# Reading a nanobody interface on an acyl carrier protein

The target is an actinomycete polyketide-8 synthase acyl carrier protein, or possibly one domain of it. The site is a largely helical, alanine-rich surface near its C-terminus, and the binder is a 126-residue nanobody. All structures here, and every gain, loss or tie, come from computation rather than measurement.

Target sequence: MTTGHEDGGIDAGIRDEIRRIVADIVEVDVEEIGWNSHFWDELKADSLQGIEILSALERRFRITIEQSALAVMHDVQNTYEVVVAALAAARAGAR

Starting nanobody: QVQLQESGGGLVMTGGSLRLSCAVSGRISSILLVAWFRQAPGKEREFVSGMVLSLGITYSADSVKDRFTISRDKTKNTVYLQMNSLKPEDTAVYYCAALEKDGEFDGTDDSFFDYWGQGTQVTVSS

Predicted starting complex, target first:
Amino acid sequence: MTTGHEDGGIDAGIRDEIRRIVADIVEVDVEEIGWNSHFWDELKADSLQGIEILSALERRFRITIEQSALAVMHDVQNTYEVVVAALAAARAGAR
Amino acid sequence: QVQLQESGGGLVMTGGSLRLSCAVSGRISSILLVAWFRQAPGKEREFVSGMVLSLGITYSADSVKDRFTISRDKTKNTVYLQMNSLKPEDTAVYYCAALEKDGEFDGTDDSFFDYWGQGTQVTVSS
């Protein structure tokens, strides 16, 4: 495996990772996405893109997100809360 | 600041039920997530169930998801864990934990939860 390799995000928080995933899937500049920018009403994401965002988050963070959570995942802040809860569940017992 | 107080533990027969309570004092509005953990003697602490307070969504470990339900009473600032169909392997000390909204959670192995209760014992006998 080559080093340096990757230009991985440094210090990027989970919120910033979510912004980048959403920007890529919805095909907007990341600068258009604030913490409270509404994915459907402002960024014009459609239902397929919503499913793609959910799937990308599951892969990036190695978590499971119930599809019913899509109903509340309408901005970066709500999505962050969903992801954090899923991470806590997936990492059971870690200390 | 936030403080957590568990209650409702005790001795129960296999197949029985218990309801644990986590009373949250202080600024519950600063809390993103309340979760229950448990630790049996000689084992690692494990996640049981959690709730995102602002959104009402919940997560539960596969081993308990058909038997345990997390819920909340906003008027009492209390989060509950209803445990049904209890088994001897559910015997453990149960802890309530809370994560603040204003922290940044970056997915590393660092501490996840800012506040912990002192625990309540649940013993399920044959």
């Amino acid at each position: 495996m080559t080093t340096g390799h990757e230009d991985g995000g440094i210090d990027a928080g989970i919120r910033d990772e979510i912004r980048r995933i959403v920007a890529d899937i919805v095909e907007v500049d990341v600068e258009e996405i604030g913490w409270n920018s509404h994915f459907w009403d402002e960024l014009k994401a459609d239902s397929l893109q919503g499913i793609e965002i959910l799937s990308a988050l599951e892969r990036r963070f190695r978590i499971t997100i119930e599809q019913s959570a899509l109903a509340v995942m309408h901005d970066v802040q709500n999505t962050y809360e969903v992801v954090v809860a899923a991470l806590a569940a997936a990492r059971a017992g870690a200390r | 600041q936030v403080q957590l107080q568990e209650s409702g533990g005790g001795l129960v027969m296999t197949g029985g039920s218990l309801r644990l309570s986590c009373a949250v004092s202080g600024r519950i509005s600063s809390i993103l997530l309340v979760a229950w953990f448990r630790q049996a003697p000689g084992k690692e602490r494990e996640f049981v169930s959690g709730m995102v307070l602002s959104l009402g969504i919940t997560y539960s470990a596969d081993s308990v998801k058909d038997r345990f339900t997390i819920s909340r009473d906003k008027t009492k600032n209390t989060v509950y864990l209803q445990m049904n169909s209890l088994k001897p392997e559910d015997t453990a000390v149960y802890y309530c934990a809370a994560l603040e909204k204003d922290g940044e959670f970056d997915g590393t192995d660092d501490s996840f939860f800012d506040y912990w209760g002192q625990g309540t014992q649940v013993t399920v006998s044959s």

Numbering runs sequentially along each chain, not by an antibody scheme. Each candidate makes substitutions in the running best nanobody and is compared with it.

## Candidate 1

CDR2 residue I57 rests against target V82. What does I57Y do?

Result: The candidate ranks far higher and becomes the running best. The pose shifts, Y57 covers target A69, V72 and V82, and binder D102 gains a salt bridge to target R15. The broad ring probably fills this nonpolar patch better than isoleucine.

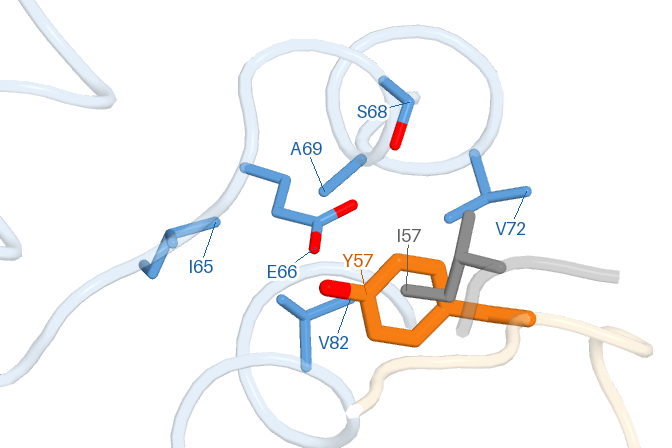
I57Y near target A69, V72 and V82, with the old side chain gray, the new one orange and target residues blue. Only one of the repeated predictions is pictured each time, with dashes for its possible hydrogen bonds; only those that persist from model to model count as bonds in the text.

## Candidate 2

L32 in CDR1 lies against target E81 and V84, while CDR3 residues L99 and D109 graze target V84 and R91, respectively. How does L32Y + L99P + D109Q fare?

Result: It is computed to be strongly unfavorable and is dropped. Y32 keeps only E81, P99 has no stable contact, and Q109 still grazes R91. Lost packing on V84 or a proline-constrained loop could be responsible.

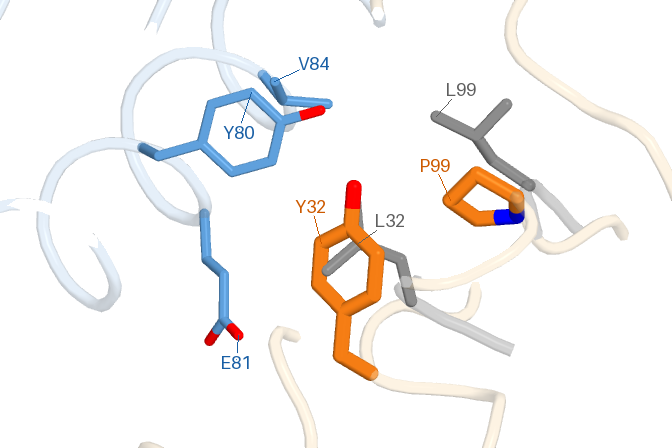
L32Y and L99P beside target Y80, E81 and V84.

## Candidate 3

Binder Y57 covers target A69, V72 and V82. What follows from Y57G?

Result: The candidate ranks far lower, with no reliable pose, and is discarded. Glycine removes the side chain and loosens the backbone, so the ring may be an anchor.

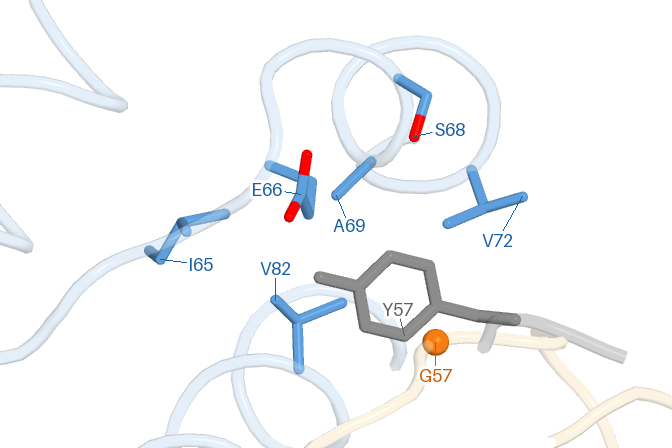
Y57G with target A69, V72 and V82.

## Candidate 4

Y59 in CDR2 packs against target A85 and A89 and hydrogen-bonds to the A85 backbone. CDR3 residues L99 and D110 brush target V84 and R95. What is the effect of Y59N + L99D + D110S?

Result: It is predicted to be neutral, so the running best stands. N59 keeps the hydrogen bond without the packing, D99 still brushes V84, and the S110 backbone bonds to R95. The ring at 59 seems dispensable, though the other substitutions may compensate.

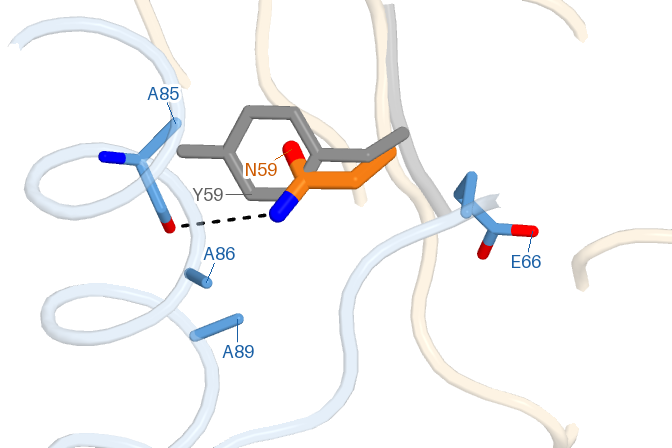
Y59N beside target A85, A86 and A89.

## Candidate 5

V52 in CDR2 packs against target E81. In CDR3, G103 grazes target D11 and the G107 backbone bonds to target R91. Where does V52N + G103K + G107D rank?

Result: It ranks far lower and is set aside. N52 hydrogen-bonds to E81, but K103 finds no steady partner and D107 only skims R91. The loop may need its flexible glycines, although no substitution is tested alone.

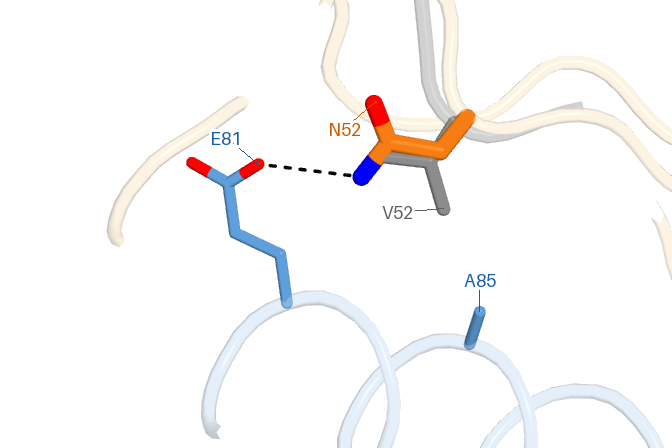
V52N with target E81 and A85.

## Candidate 6

F105 in CDR3 sits against target V84. What does F105Y, which adds a hydroxyl, change?

Result: The ranking is essentially unchanged, and F105 stays. Y105 only brushes target I14 and Y80. Binder F112 gains target L87, while binder D102 loses its salt bridge, so gains and losses may cancel.

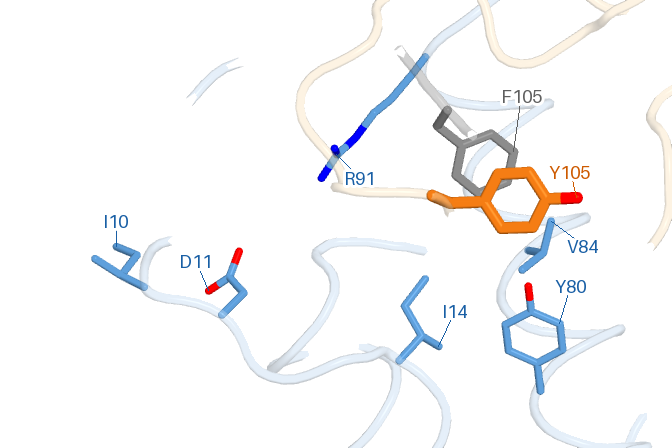
F105Y among target I14, Y80 and V84.

## Candidate 7

Binder Y59 contacts target A85 and A89, L99 grazes target V84, and F112 in CDR3 leans on target R91. How does Y59M + L99V + F112Y compare?

Result: The set is predicted to be beneficial and becomes the running best. M59 packs against A85 and A86, V99 brushes V84 and A88, and Y112 spreads over L87, A88 and R91. Binder Y57 trades target V72 for packing and a backbone hydrogen bond at target E66. Broader packing along the helix may explain the gain, which belongs to the group.

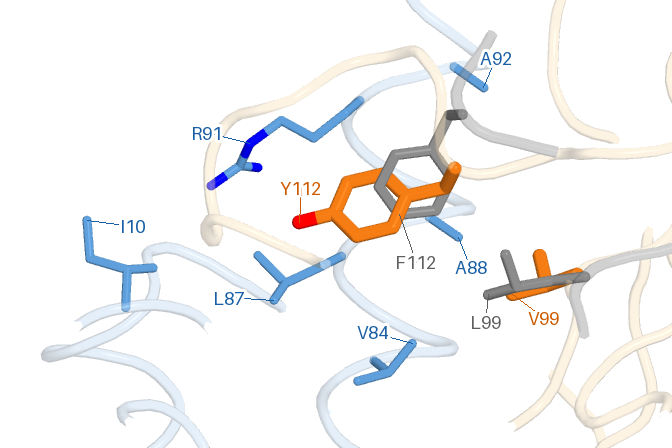
F112Y and L99V near target V84, L87, A88 and R91.

## Candidate 8

In CDR3, K101 skims target Y80, D102 now has no steady partner, and D110 forms a salt bridge with target R95. What comes of K101Y + D102H + D110T?

Result: This candidate ranks higher and takes over as the running best. Y101 packs against and hydrogen-bonds to target E81, H102 stays free, and T110 gives up the salt bridge, grazing target R91. The backbones of binder F105 and D109 gain bonds to Y80 and R91. Together, the substitutions may seat CDR3 better.

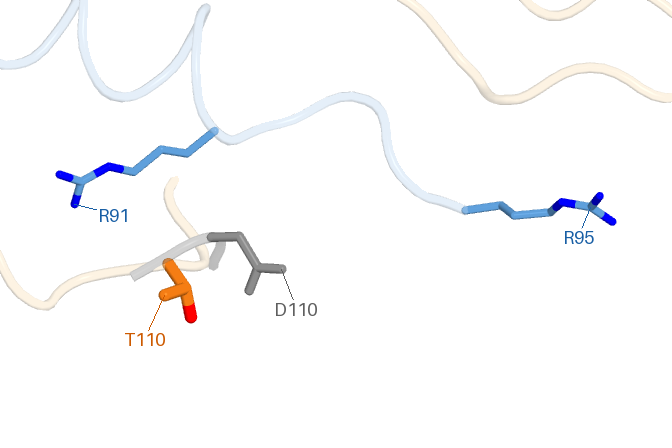
D110T near target R91 and R95.

## Candidate 9

Binder M59 touches target E66 and A85. F105 packs against target Y80 and V84, its backbone bonding to Y80, and T108 in CDR3 grazes target R91. What does M59Y + F105V + T108V do?

Result: The combination is computed to be strongly unfavorable and is not kept. The pose shifts and Y59 regains its earlier contacts, but V105 retains only the backbone bond and V108 has no stable contact. Binder Y57 and framework K65 both lose E66. Weaker packing at 105 and the loss of E66 are plausible causes.

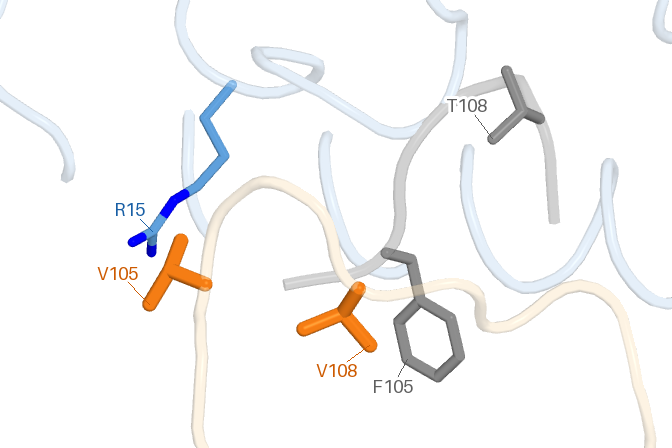
F105V and T108V with target R15, the old binder laid onto the new pose.

## Candidate 10

Binder Y57 engages target E66, A69 and V82, M59 touches target E66 and A85, and Y101 holds target E81. How does Y57L + M59Y + Y101K fare?

Result: It ranks far lower, leaving the running best in place. L57 keeps A69 and V82 but loses E66, and K101 makes no lasting contact. Y59 packs against A85 and A86 and bonds to the V82 backbone, apparently too little to offset those losses.

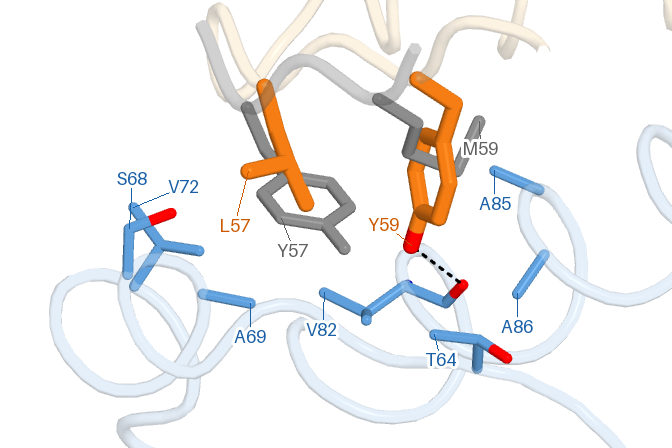
Y57L and M59Y near target A69, V82, A85 and A86.

## Candidate 11

D106 in CDR3 only brushes target I14. What is predicted for D106Y?

Result: The substitution is predicted to be neutral and is not carried forward. Y106 packs against target D11, A12 and G13, and nearby binder backbone gains hydrogen bonds. The contacts do not explain why this brings no advantage.

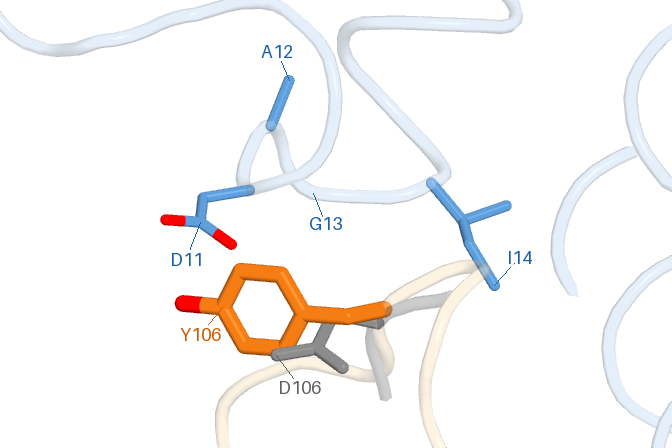
D106Y beside target D11, A12, G13 and I14.

## Candidate 12

Binder L32 touches target V84, Y57 spans target E66, A69 and V82, and Y101 bonds to target E81. Where does L32F + Y57M + Y101F land?

Result: It ranks lower and is dropped. F32 spreads over target E81, V84 and A85, and M57 covers target A69, V72 and V82, but F101 merely grazes target Y80. Both tyrosine hydrogen bonds disappear, which may outweigh the added packing.

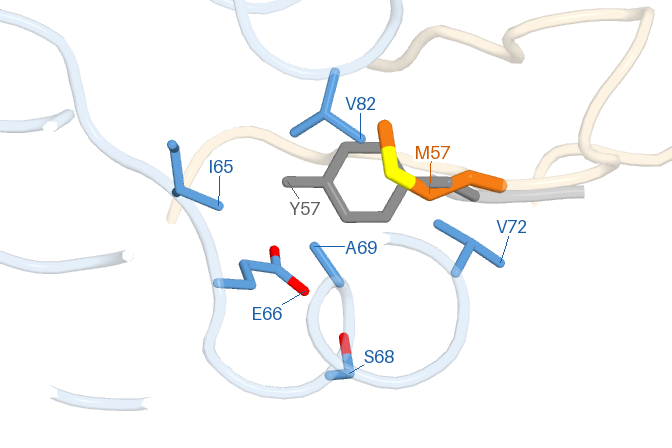
Y57M with target E66, A69, V72 and V82.

## Candidate 13

S54 in CDR2 hydrogen-bonds to target E81, Y57 lies across target E66, A69 and V82, and F105 covers target Y80 and V84. What is the effect of S54R + Y57K + F105V?

Result: The set is predicted to be strongly deleterious and is discarded. R54 and K57 form salt bridges with E81 and E66, yet K57 loses V82, V105 trades Y80 for target L87, and binder Y112 loses V84 and L87. Exposed charge pairs seem a poor exchange for aromatic packing.

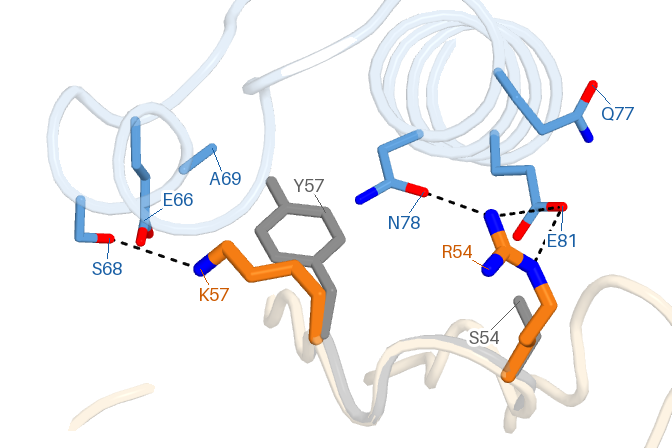
Y57K and S54R near target E66, S68, N78 and E81, the old binder laid onto the new pose.

## Candidate 14

L55 in CDR2 rests on target V72 and N78, Y57 on target E66, A69 and V82, and Y112 on target V84, L87, A88 and R91. How does L55F + Y57N + Y112H compare?

Result: It ranks far lower, yields no dependable pose and is not kept. Replacing the ring at 57 may be enough, as with Y57G, but the other substitutions could contribute.

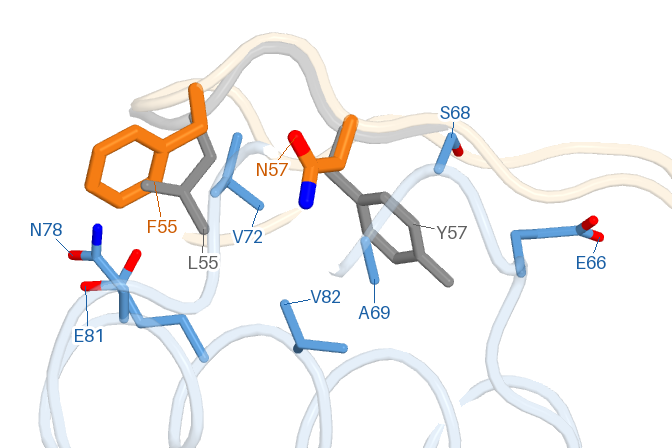
L55F and Y57N near target A69, V72, N78 and V82, the variant laid onto the earlier design's pose.

## Candidate 15

Binder Y101 packs against and hydrogen-bonds to target E81. What does Y101R do?

Result: It is computed to be neutral, and Y101 stays. R101 forms a salt bridge with E81, apparently a fair substitute. Positive charge alone seems insufficient, since lysine here makes no steady contact with E81.

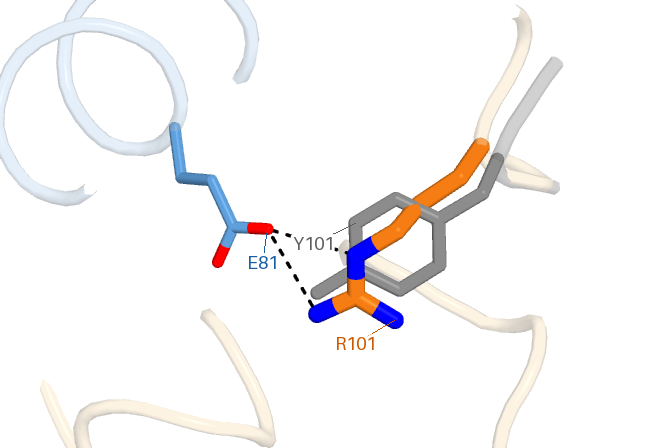
Y101R facing target E81.

## Candidate 16

Binder Y57 packs against target E66, A69 and V82 and bonds to the E66 backbone. What follows from Y57R?

Result: The substitution is predicted to be strongly deleterious, with no trustworthy pose, and is dropped. Despite the nearby glutamate, a flexible, charged side chain probably suits this largely nonpolar patch poorly.

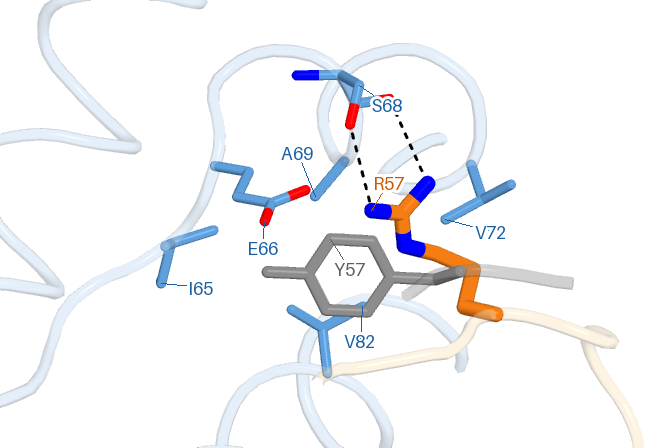
Y57R with target E66, A69, V72 and V82.

## What this target wants

The overall best is candidate 8, which carries I57Y + Y59M + L99V + K101Y + D102H + D110T + F112Y. It ranks far above the start, and its interface is predicted with confidence.

Final nanobody: QVQLQESGGGLVMTGGSLRLSCAVSGRISSILLVAWFRQAPGKEREFVSGMVLSLGYTMSADSVKDRFTISRDKTKNTVYLQMNSLKPEDTAVYYCAAVEYHGEFDGTDTSYFDYWGQGTQVTVSS

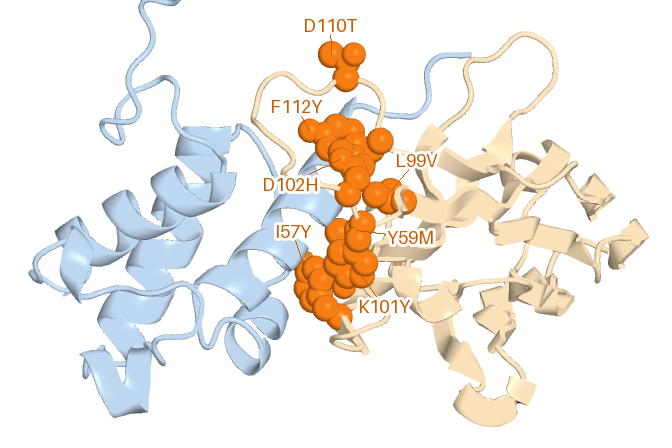
The final complex, with the target pale blue, the binder pale orange and side chains that differ from the start as orange spheres.

The predictions most clearly favor tyrosine at binder position 57, where it covers target A69 and V82 and bonds to the E66 backbone. At target E81, they favor a side chain at binder 101 that reaches the carboxylate, either tyrosine or arginine, alongside binder S54.

Along the target helix from Y80 to A92, the favored design places aromatic rings at binder 105, 112 and 113 and methionine at 59, while its CDR3 backbone bonds to target Y80 and R91. Support for the choices at 59 and 112 comes only from grouped substitutions.

The predictions argue against glycine or arginine at binder 57 and, less directly, against other replacements there, valine at 105, proline at 99 and replacing G103 and G107. Extra salt bridges or peripheral contacts do not by themselves promise a better predicted binder.